Design review of a minibinder against a Penicillium DUF7907 domain-containing protein

The chemical problem at this site was how to grip a surface of strands and loops in which aromatic and aliphatic side chains lie among glycines, alanines and polar residues. Small residues offer little to pack against and leave backbone exposed, and any polar group that a binder covers needs a partner to replace the water it loses. The target was a DUF7907 domain-containing protein from Penicillium, possibly just one domain of it, and the binder was an 80-residue helical miniprotein.

Target sequence: MKLLASLALLAASTLATPVAPRAPTKEFKLKTTDSTISEFNNLYLYSYHTGAGLSDGVFSSNATAAPKFSLNGTTAYADLGTSFLWGVEVNGDTNYAAWEPVTINAGQGEAEFAIQDGNFVYSEEQGFAGWLVCPWYHNAPQLFALIKYYDPVIPSSCSKVTLKAVY

Starting binder: QEEEEDEDSREERAIARLLKLVKQFRAQQREAQRAALAGGGPPTEAEQQEMDFKQYQKLIKQMGAEDRPLFLELVNPPPQ

In silico complex, binder last:
């Protein structure tokens, strides 16, 4: 396999000594599909910087520049080109909310994520009812998680999406 | 390797400490905005930048010179 030659150059020789090598963590981009609003399909998840170590998840059609994500257990990370990874979170607060913003903040995230059947999914005690994309104040479509417990009502300007992992 | 592992652990702790302070200020800002109900939604970008400027001045006074490169990585938009 041609990719194994690249991995052997980078990973196998550095990890072999004290512990048996593990398969490299797969990286992927996150792309929207299945939206009833055509503009919200084939968009890639990006970070919109909102402060020191803080960002919101937004979308852009530029596939090439889209950041890569990875899973370590159930914690999702973005590689944004800094010396550290950025953790994905569903940003709960004290407000009663049917949909909560997704953040991408420096360090470790606190959400329970997975890839199921090629799709990026989230789980939590109050239930996951899907991903939502809305026009928002960053002049870009923004990502929210729908919380099943609150029986969310979706504005006509927003659409549920599937987030497909693209390797 | 030994030096790199120690450096990485120190950097992780510094990032966690600085981000905790940033999040604490953001939580205080949100609580103040909620208490002033008539003010409405989230701050504008200009208002947020002004609040961040005051916060960053406080953090710079508190941090050692060794943490400043990490702080700049947190403050500046990542290259992606």
């Amino acid at each position: 396999m041609k990719l194994l030659a690249s991995l052997a150059l980078l990973a196998a020789s550095t990890l072999a000594t004290p512990v048996a090598p593990r398969a490299p963590t797969k990286e992927f981009k996150l792309k929207t599909t299945d939206s009833t609003i055509s503009e919200f399909n084939n968009l890639y998840l990006y970070s919109y910087h909102t402060g020191a170590g803080l960002s919101d998840g937004v979308f852009s059609s530029n596939a090439t520049a889209a950041p890569k994500f990875s899973l370590n257990g159930t914690t999702a990370y973005a590689d944004l080109g800094t010396s550290f990874l950025w953790g994905v979170e569903v940003n709960g607060d004290t407000n009663y909310a049917a949909w909560e913003p997704v953040t991408i903040n420096a360090g470790q995230g606190e959400a329970e994520f997975a890839i199921q059947d090629g799709n990026f999914v989230y789980s939590e005690e109050q239930g996951f009812a899907g991903w939502l994309v809305c026009p928002w104040y960053h002049n870009a479509p923004q990502l929210f998680a729908l919380i099943k417990y609150y029986d969310p009502v979706i504005p006509s300007s927003c659409s549920k999406v599937t987030l497909k992992a693209v390797y | 390797q030994e030096e790199e592992e120690d450096e990485d652990s120190r950097e992780e702790r510094a990032i966690a400490r600085l981000l905790k302070l940033v999040k604490q200020f953001r939580a205080q800002q949100r609580e103040a905005q909620r208490a002033a109900l008539a003010g409405g939604g989230p701050p504008t970008e200009a208002e947020q930048q002004e609040m961040d400027f005051k916060q960053y001045q406080k953090l710079i006074k508190q941090m050692g010179a060794e943490d400043r490169p990490l702080f700049l990585e947190l403050v500046n938009p990542p290259p992606q």

All structures were computer predictions, and every effect on binding was judged from them without any measurement.

In the starting model, the binder's first helix laid Ile15, Leu19, Val22, Lys23 and Arg26 along the target. Glu45 and Tyr56 reached it from the second helix, Glu73, Leu74 and Val75 from the third, and a proline-rich tail added further contacts. Each step edited the best design so far, called the incumbent, and was compared with it.

Step 1. I15E was predicted to bind far worse, and the starting design remained the incumbent. Ile15, on the binder's first helix, had packed against target Phe84 and Ala106, whereas the glutamate variant could not be placed on the target with confidence. A carboxylate is costly to bury against an aromatic ring and a methyl group, which probably made it a poor substitute.

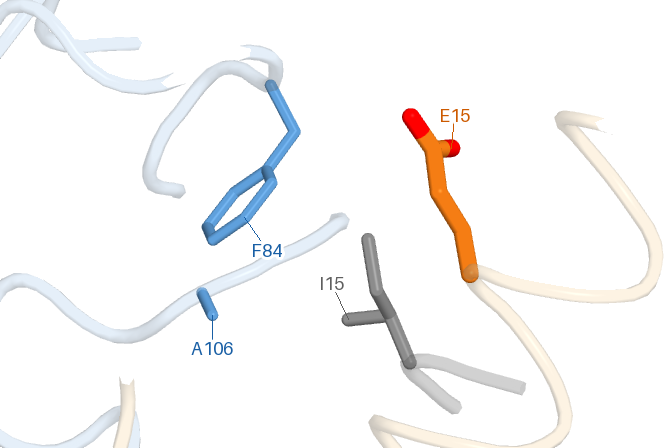
I15E near target Phe84 and Ala106, with the variant laid onto the earlier design's pose, the old side chain in gray, the new one in orange and the target's residues in blue. Here and below, any dashes link polar atoms that lie close in one sampled model; the text counts only contacts that most of the models share.

Step 2. With E11H and L19I together, computed binding went up sharply, and this variant became the incumbent. Both edits lay on the first helix. Glu11 had made no steady contact, and His11 only grazed target Ser83 and Phe84. Ile19 packed on target Gly53 and Leu54, as the leucine had, but the binder's pose shifted. Isoleucine branches closer to the backbone and may have seated the helix better, or losing a negative charge at position 11 may have helped. The two effects could not be separated.

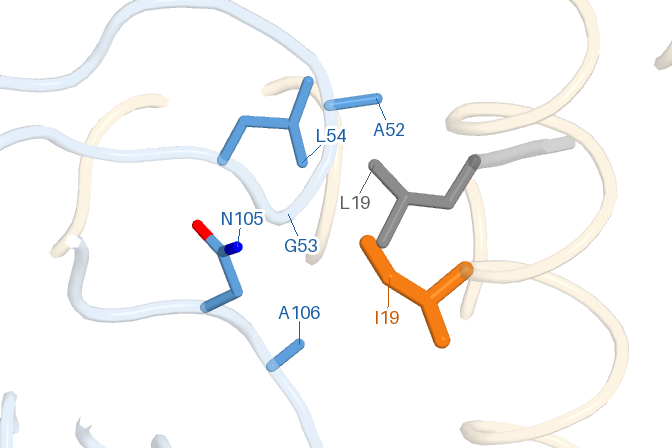
L19I with target Ala52, Gly53, Leu54, Asn105 and Ala106.

Step 3. The pair R26H and P78S was predicted to bind much worse and was dropped. Binder Arg26 had hydrogen-bonded to the backbone of target Thr50 and packed on Leu54, while Pro78, in the tail, had rested on target His49, Leu80 and Trp86. The variant had no reliable pose. Histidine lacks arginine's reach and serine lacks proline's rigid nonpolar ring, so either edit could have been responsible.

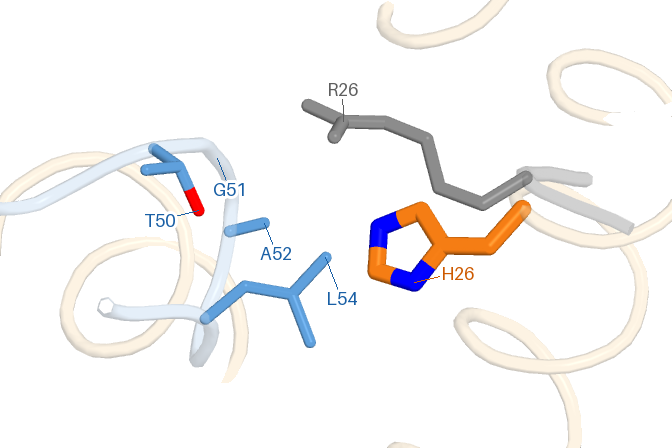
R26H near target Thr50, Gly51, Ala52 and Leu54, with the variant laid onto the earlier design's pose.

Step 4. D52W with E73Y sent computed binding far down, leaving the incumbent in place. Asp52, on the binder's second helix, had only brushed target Thr50. Glu73, on the third, had packed along target Thr82, Ser83 and Phe84 and hydrogen-bonded to both the side chain and backbone of Ser83. With the aromatic replacements, the model settled on no convincing complex. Losing the carboxylate's bonds was a plausible cause, although the bulky tryptophan may also have interfered.

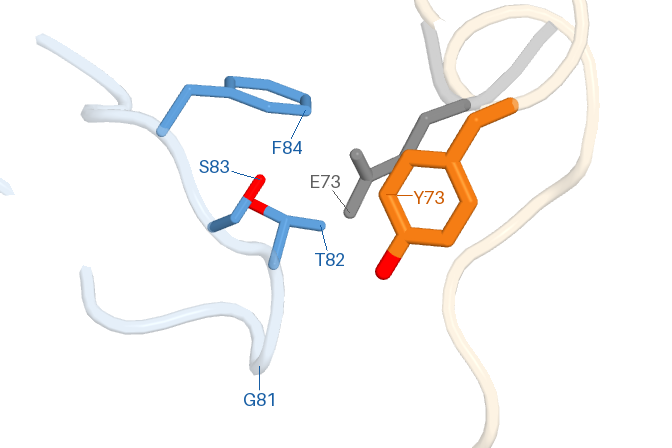
E73Y with target Gly81, Thr82, Ser83 and Phe84.

Step 5. Y56E, also predicted to bind far worse, was not kept. Tyr56 had extended from the binder's second helix to pack on target Ala52 and hydrogen-bond to its backbone. The glutamate variant's placement was uncertain. Tyrosine can cover a small nonpolar residue while its hydroxyl satisfies the backbone alongside, and a shorter, charged side chain probably could not do both.

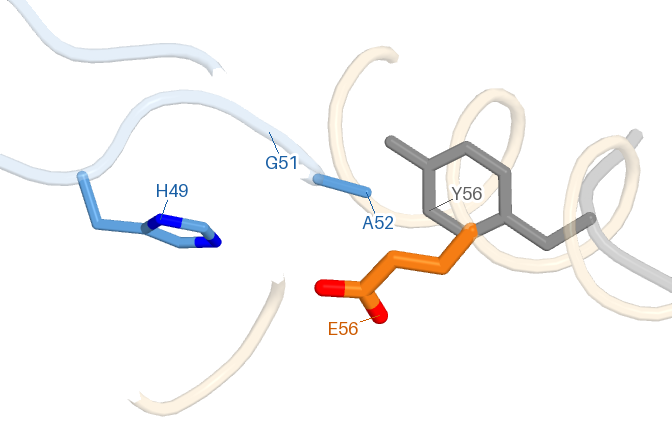
Y56E with target His49, Gly51 and Ala52.

Step 6. Computed binding fell steeply with E73K, and the edit was discarded. Binder Glu73 had been bonded to target Ser83, but with lysine there no dependable pose emerged. A carboxylate can accept hydrogen bonds from a serine hydroxyl and a backbone amide, whereas charged lysine can only donate. This single edit showed that the position mattered by itself, and together with step 4 it suggested a need for a strong acceptor.

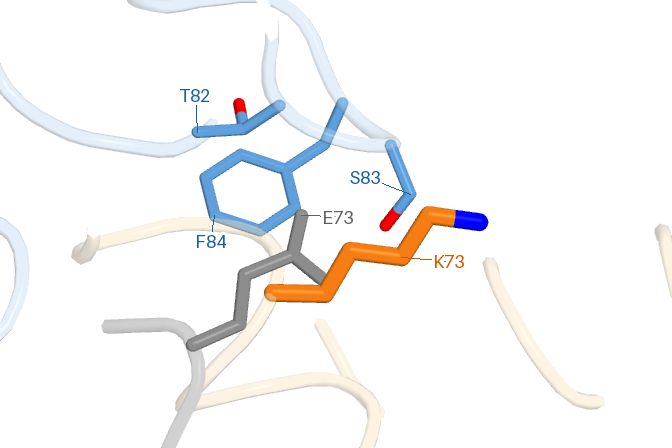
E73K near target Thr82, Ser83 and Phe84, with the variant laid onto the earlier design's pose.

Step 7. I15L and P78L together were predicted to bind far worse, so the incumbent stood. Binder Ile15 had packed on target Phe84 and Ala106, and binder Pro78 on target His49, Leu80 and Trp86; the variant gave no trustworthy arrangement to compare. Both replacements were nonpolar, so shape or flexibility seemed the likelier problem. Leucine moves the branch point at position 15 and frees the backbone at position 78, and neither change was tested alone.

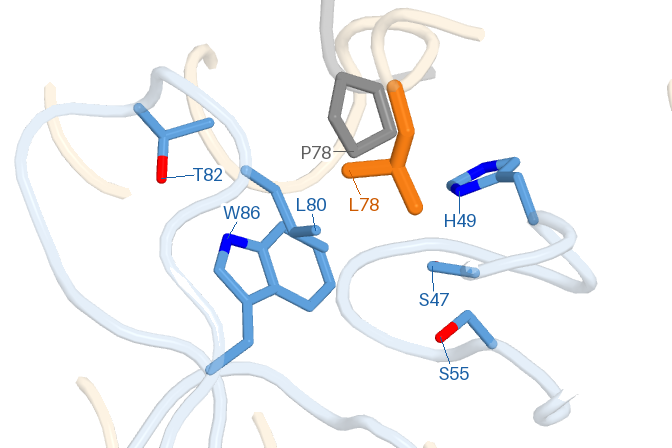
P78L with target Ser47, His49, Ser55, Leu80, Thr82 and Trp86.

Step 8. Combining E3A with I19F brought a large drop in computed binding, and both were set aside. Glu3, in the binder's N-terminal loop, had no steady target contact, while Ile19 had lain against target Gly53 and Leu54. The variant could not be positioned reliably. A phenyl ring may have been too large for a spot that had accommodated leucine and isoleucine, making I19F the more likely cause, though it was not isolated.

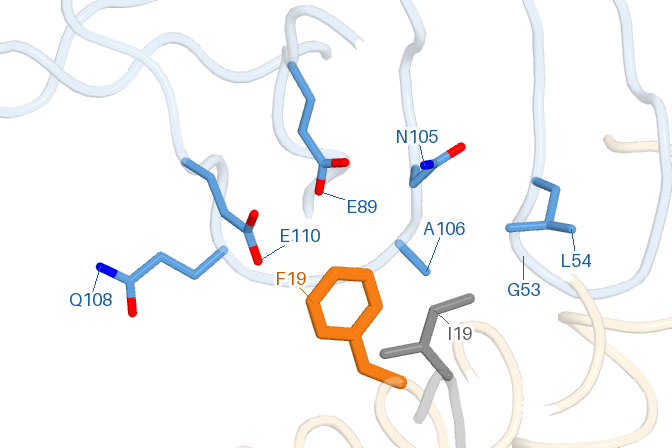
I19F near target Gly53, Leu54, Glu89, Asn105 and Ala106, with the variant laid onto the earlier design's pose.

Step 9. F71Y was predicted to bind much worse and was rejected. Phe71, on the binder's third helix, had packed on target Ala52, and adding just a hydroxyl left the complex without a well-defined pose. The hydroxyl may have been crowded or buried without a partner, either at the interface or within the binder. The known contact did not explain a loss this large.

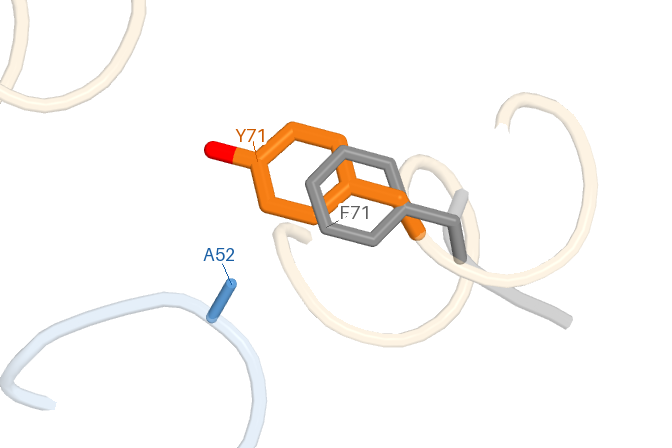
F71Y with target Ala52.

Step 10. H11I left computed binding about the same, and the incumbent kept its histidine. The light contact of His11 with target Ser83 and Phe84 disappeared, and Ile11 made no steady one. Elsewhere, binder Ile19 exchanged target Leu54 for Ala106, and binder Gln80 picked up target Ser47. Histidine itself therefore seemed unnecessary. The gain in step 2 could still have come from either L19I or the removal of Glu11.

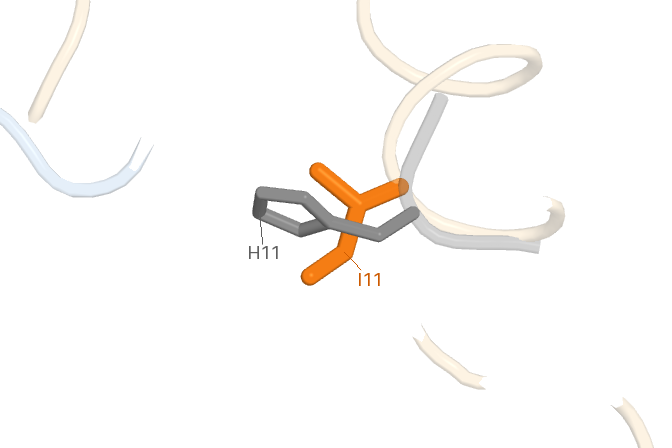
H11I, with the old binder laid onto the new pose and no target residue close enough to be drawn.

Step 11. L74M was predicted to bind better and gave a new incumbent. On the binder's third helix, Leu74 had packed on target Ala52, Gly53 and Phe84, with a backbone-to-backbone hydrogen bond to Gly53. Met74 kept all of this and also reached target Ala106, probably because its longer, unbranched side chain could extend farther across the nonpolar patch. The pose shifted and the tail rearranged. Binder Pro77 gained target Trp86, binder Gln80 gained target Tyr46, and binder Pro78 left target His49, Leu80 and Trp86 for Gly81.

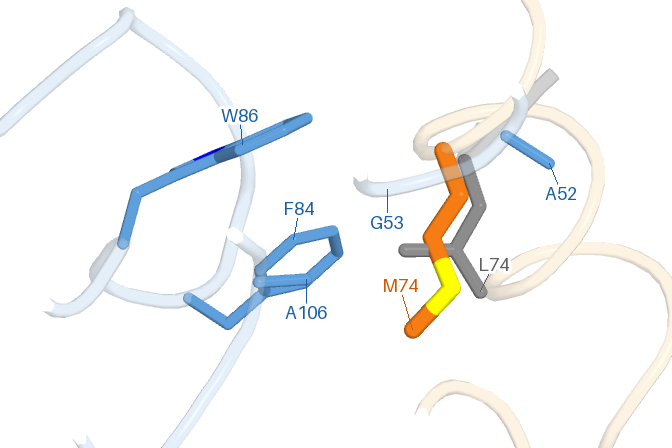
L74M with target Ala52, Gly53, Phe84, Trp86 and Ala106.

Step 12. Under K23Y and Q80N, computed binding went far down, and neither edit was retained. Lys23, on the binder's first helix, had packed on target Leu54 and formed a salt bridge with Glu89. The binder's terminal Gln80 had rested on target Tyr46. No credible pose was found for the variant. Tyrosine cannot form the salt bridge, which seemed the likelier loss, but the shorter asparagine may have contributed.

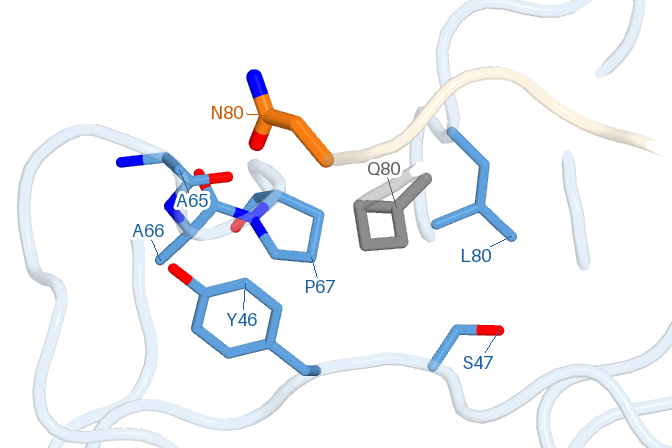
Q80N with target Tyr46, Ser47, Ala65, Ala66, Pro67 and Leu80.

Step 13. I15V was predicted to bind far worse, and isoleucine stayed. Binder Val15 still packed on target Phe84 and Ala106, and binder Tyr56 even gained a contact with target Gly51, so the contacts alone did not account for the result. Valine is one carbon smaller and may have filled the space less snugly. Taken with steps 1 and 7, this suggested that the position needed isoleucine's particular size and shape as well as its nonpolar character.

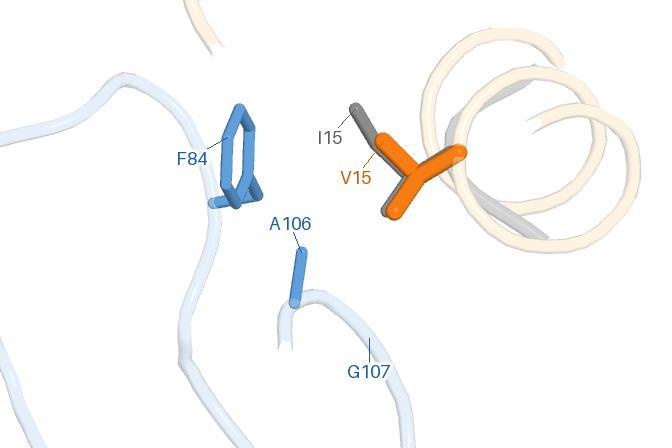
I15V with target Phe84, Ala106 and Gly107.

Step 14. Computed binding went down with R34Y and P77N, and the incumbent was unchanged. Arg34, on the binder's first helix, had made no steady contact, and Tyr34 only skimmed target Asn95. In the tail, Asn77 kept the proline's contact with target His49 but lost Trp86. Binder Pro78 returned from target Gly81 to His49, Leu80 and Trp86, and binder Gln80 lost target Tyr46. Proline may have held the tail in a more favorable arrangement, though a cost from R34Y could not be excluded.

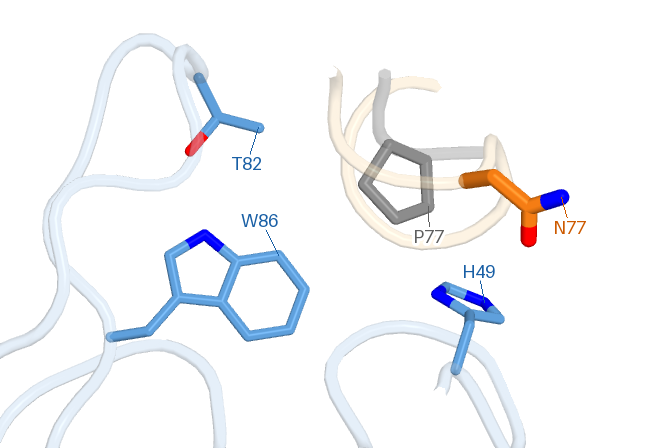
P77N with target His49, Thr82 and Trp86.

Step 15. The variant with L21Q and Q49R was predicted to bind better and took over as the incumbent. Neither position 21, on the binder's first helix, nor position 49, on its second, touched the target steadily before or after. Direct contacts therefore offered no explanation. The edits may have acted through the binder's own fold or charge, and neither could be credited alone.

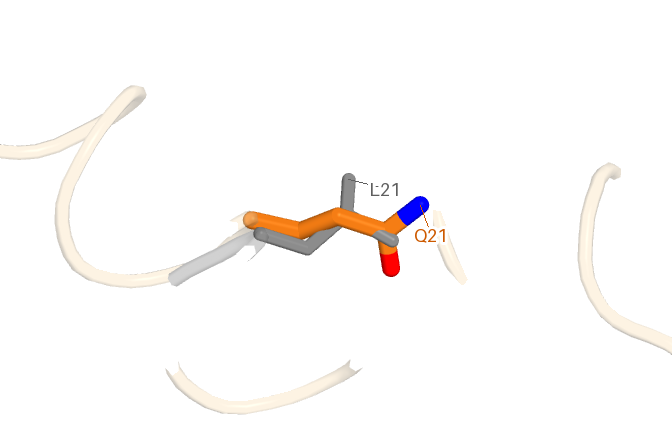
L21Q, with no target residue close enough to be drawn.

The best design overall carried E11H, L19I, L21Q, Q49R and L74M. It was predicted to bind far better than the starting design, with a confidently modelled interface.

Final binder: QEEEEDEDSRHERAIARLIKQVKQFRAQQREAQRAALAGGGPPTEAEQREMDFKQYQKLIKQMGAEDRPLFLEMVNPPPQ

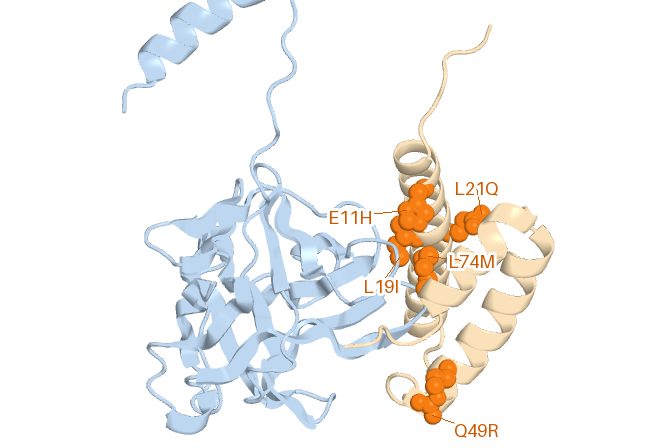
The whole final complex, with the target in pale blue, the binder in pale orange and the side chains that differ from the start as orange spheres.

The predictions favored a binder that fitted nonpolar side chains closely around target Ala52, Gly53, Leu54, Phe84 and Ala106. Single edits supported isoleucine over valine or glutamate at binder position 15, methionine over leucine at 74, and phenylalanine over tyrosine at 71. Binder Ile19, Val22, Leu70 and Val75 completed this surface, although the preference for Ile19 rested on paired edits and the others were never varied.

Around that patch, the predictions favored specific polar partners. The clearest were binder Glu73, bonded to target Ser83, and binder Tyr56, which both covered target Ala52 and bonded to its backbone. Binder Lys23, paired with target Glu89, and binder Arg26, bonded to the backbone of target Thr50, also appeared worth keeping, as did binder Pro77 against target His49, but each was changed only alongside another edit. The final model included an untested salt bridge from binder Arg30 to target Asp93 and an untested hydrogen bond from binder Glu45 to target Tyr48.

The predictions argued against a negative charge at binder position 15 or 56, a positive one at 73, and even small additions or trims at 71 and 15. Less certainly, they argued against aromatic rings at 19, 23 and 73 and against replacing the tail prolines at 77 and 78. Position 11 tolerated both histidine and isoleucine, and the one interface edit that improved computed binding by itself kept its residue's existing contacts while extending its nonpolar reach.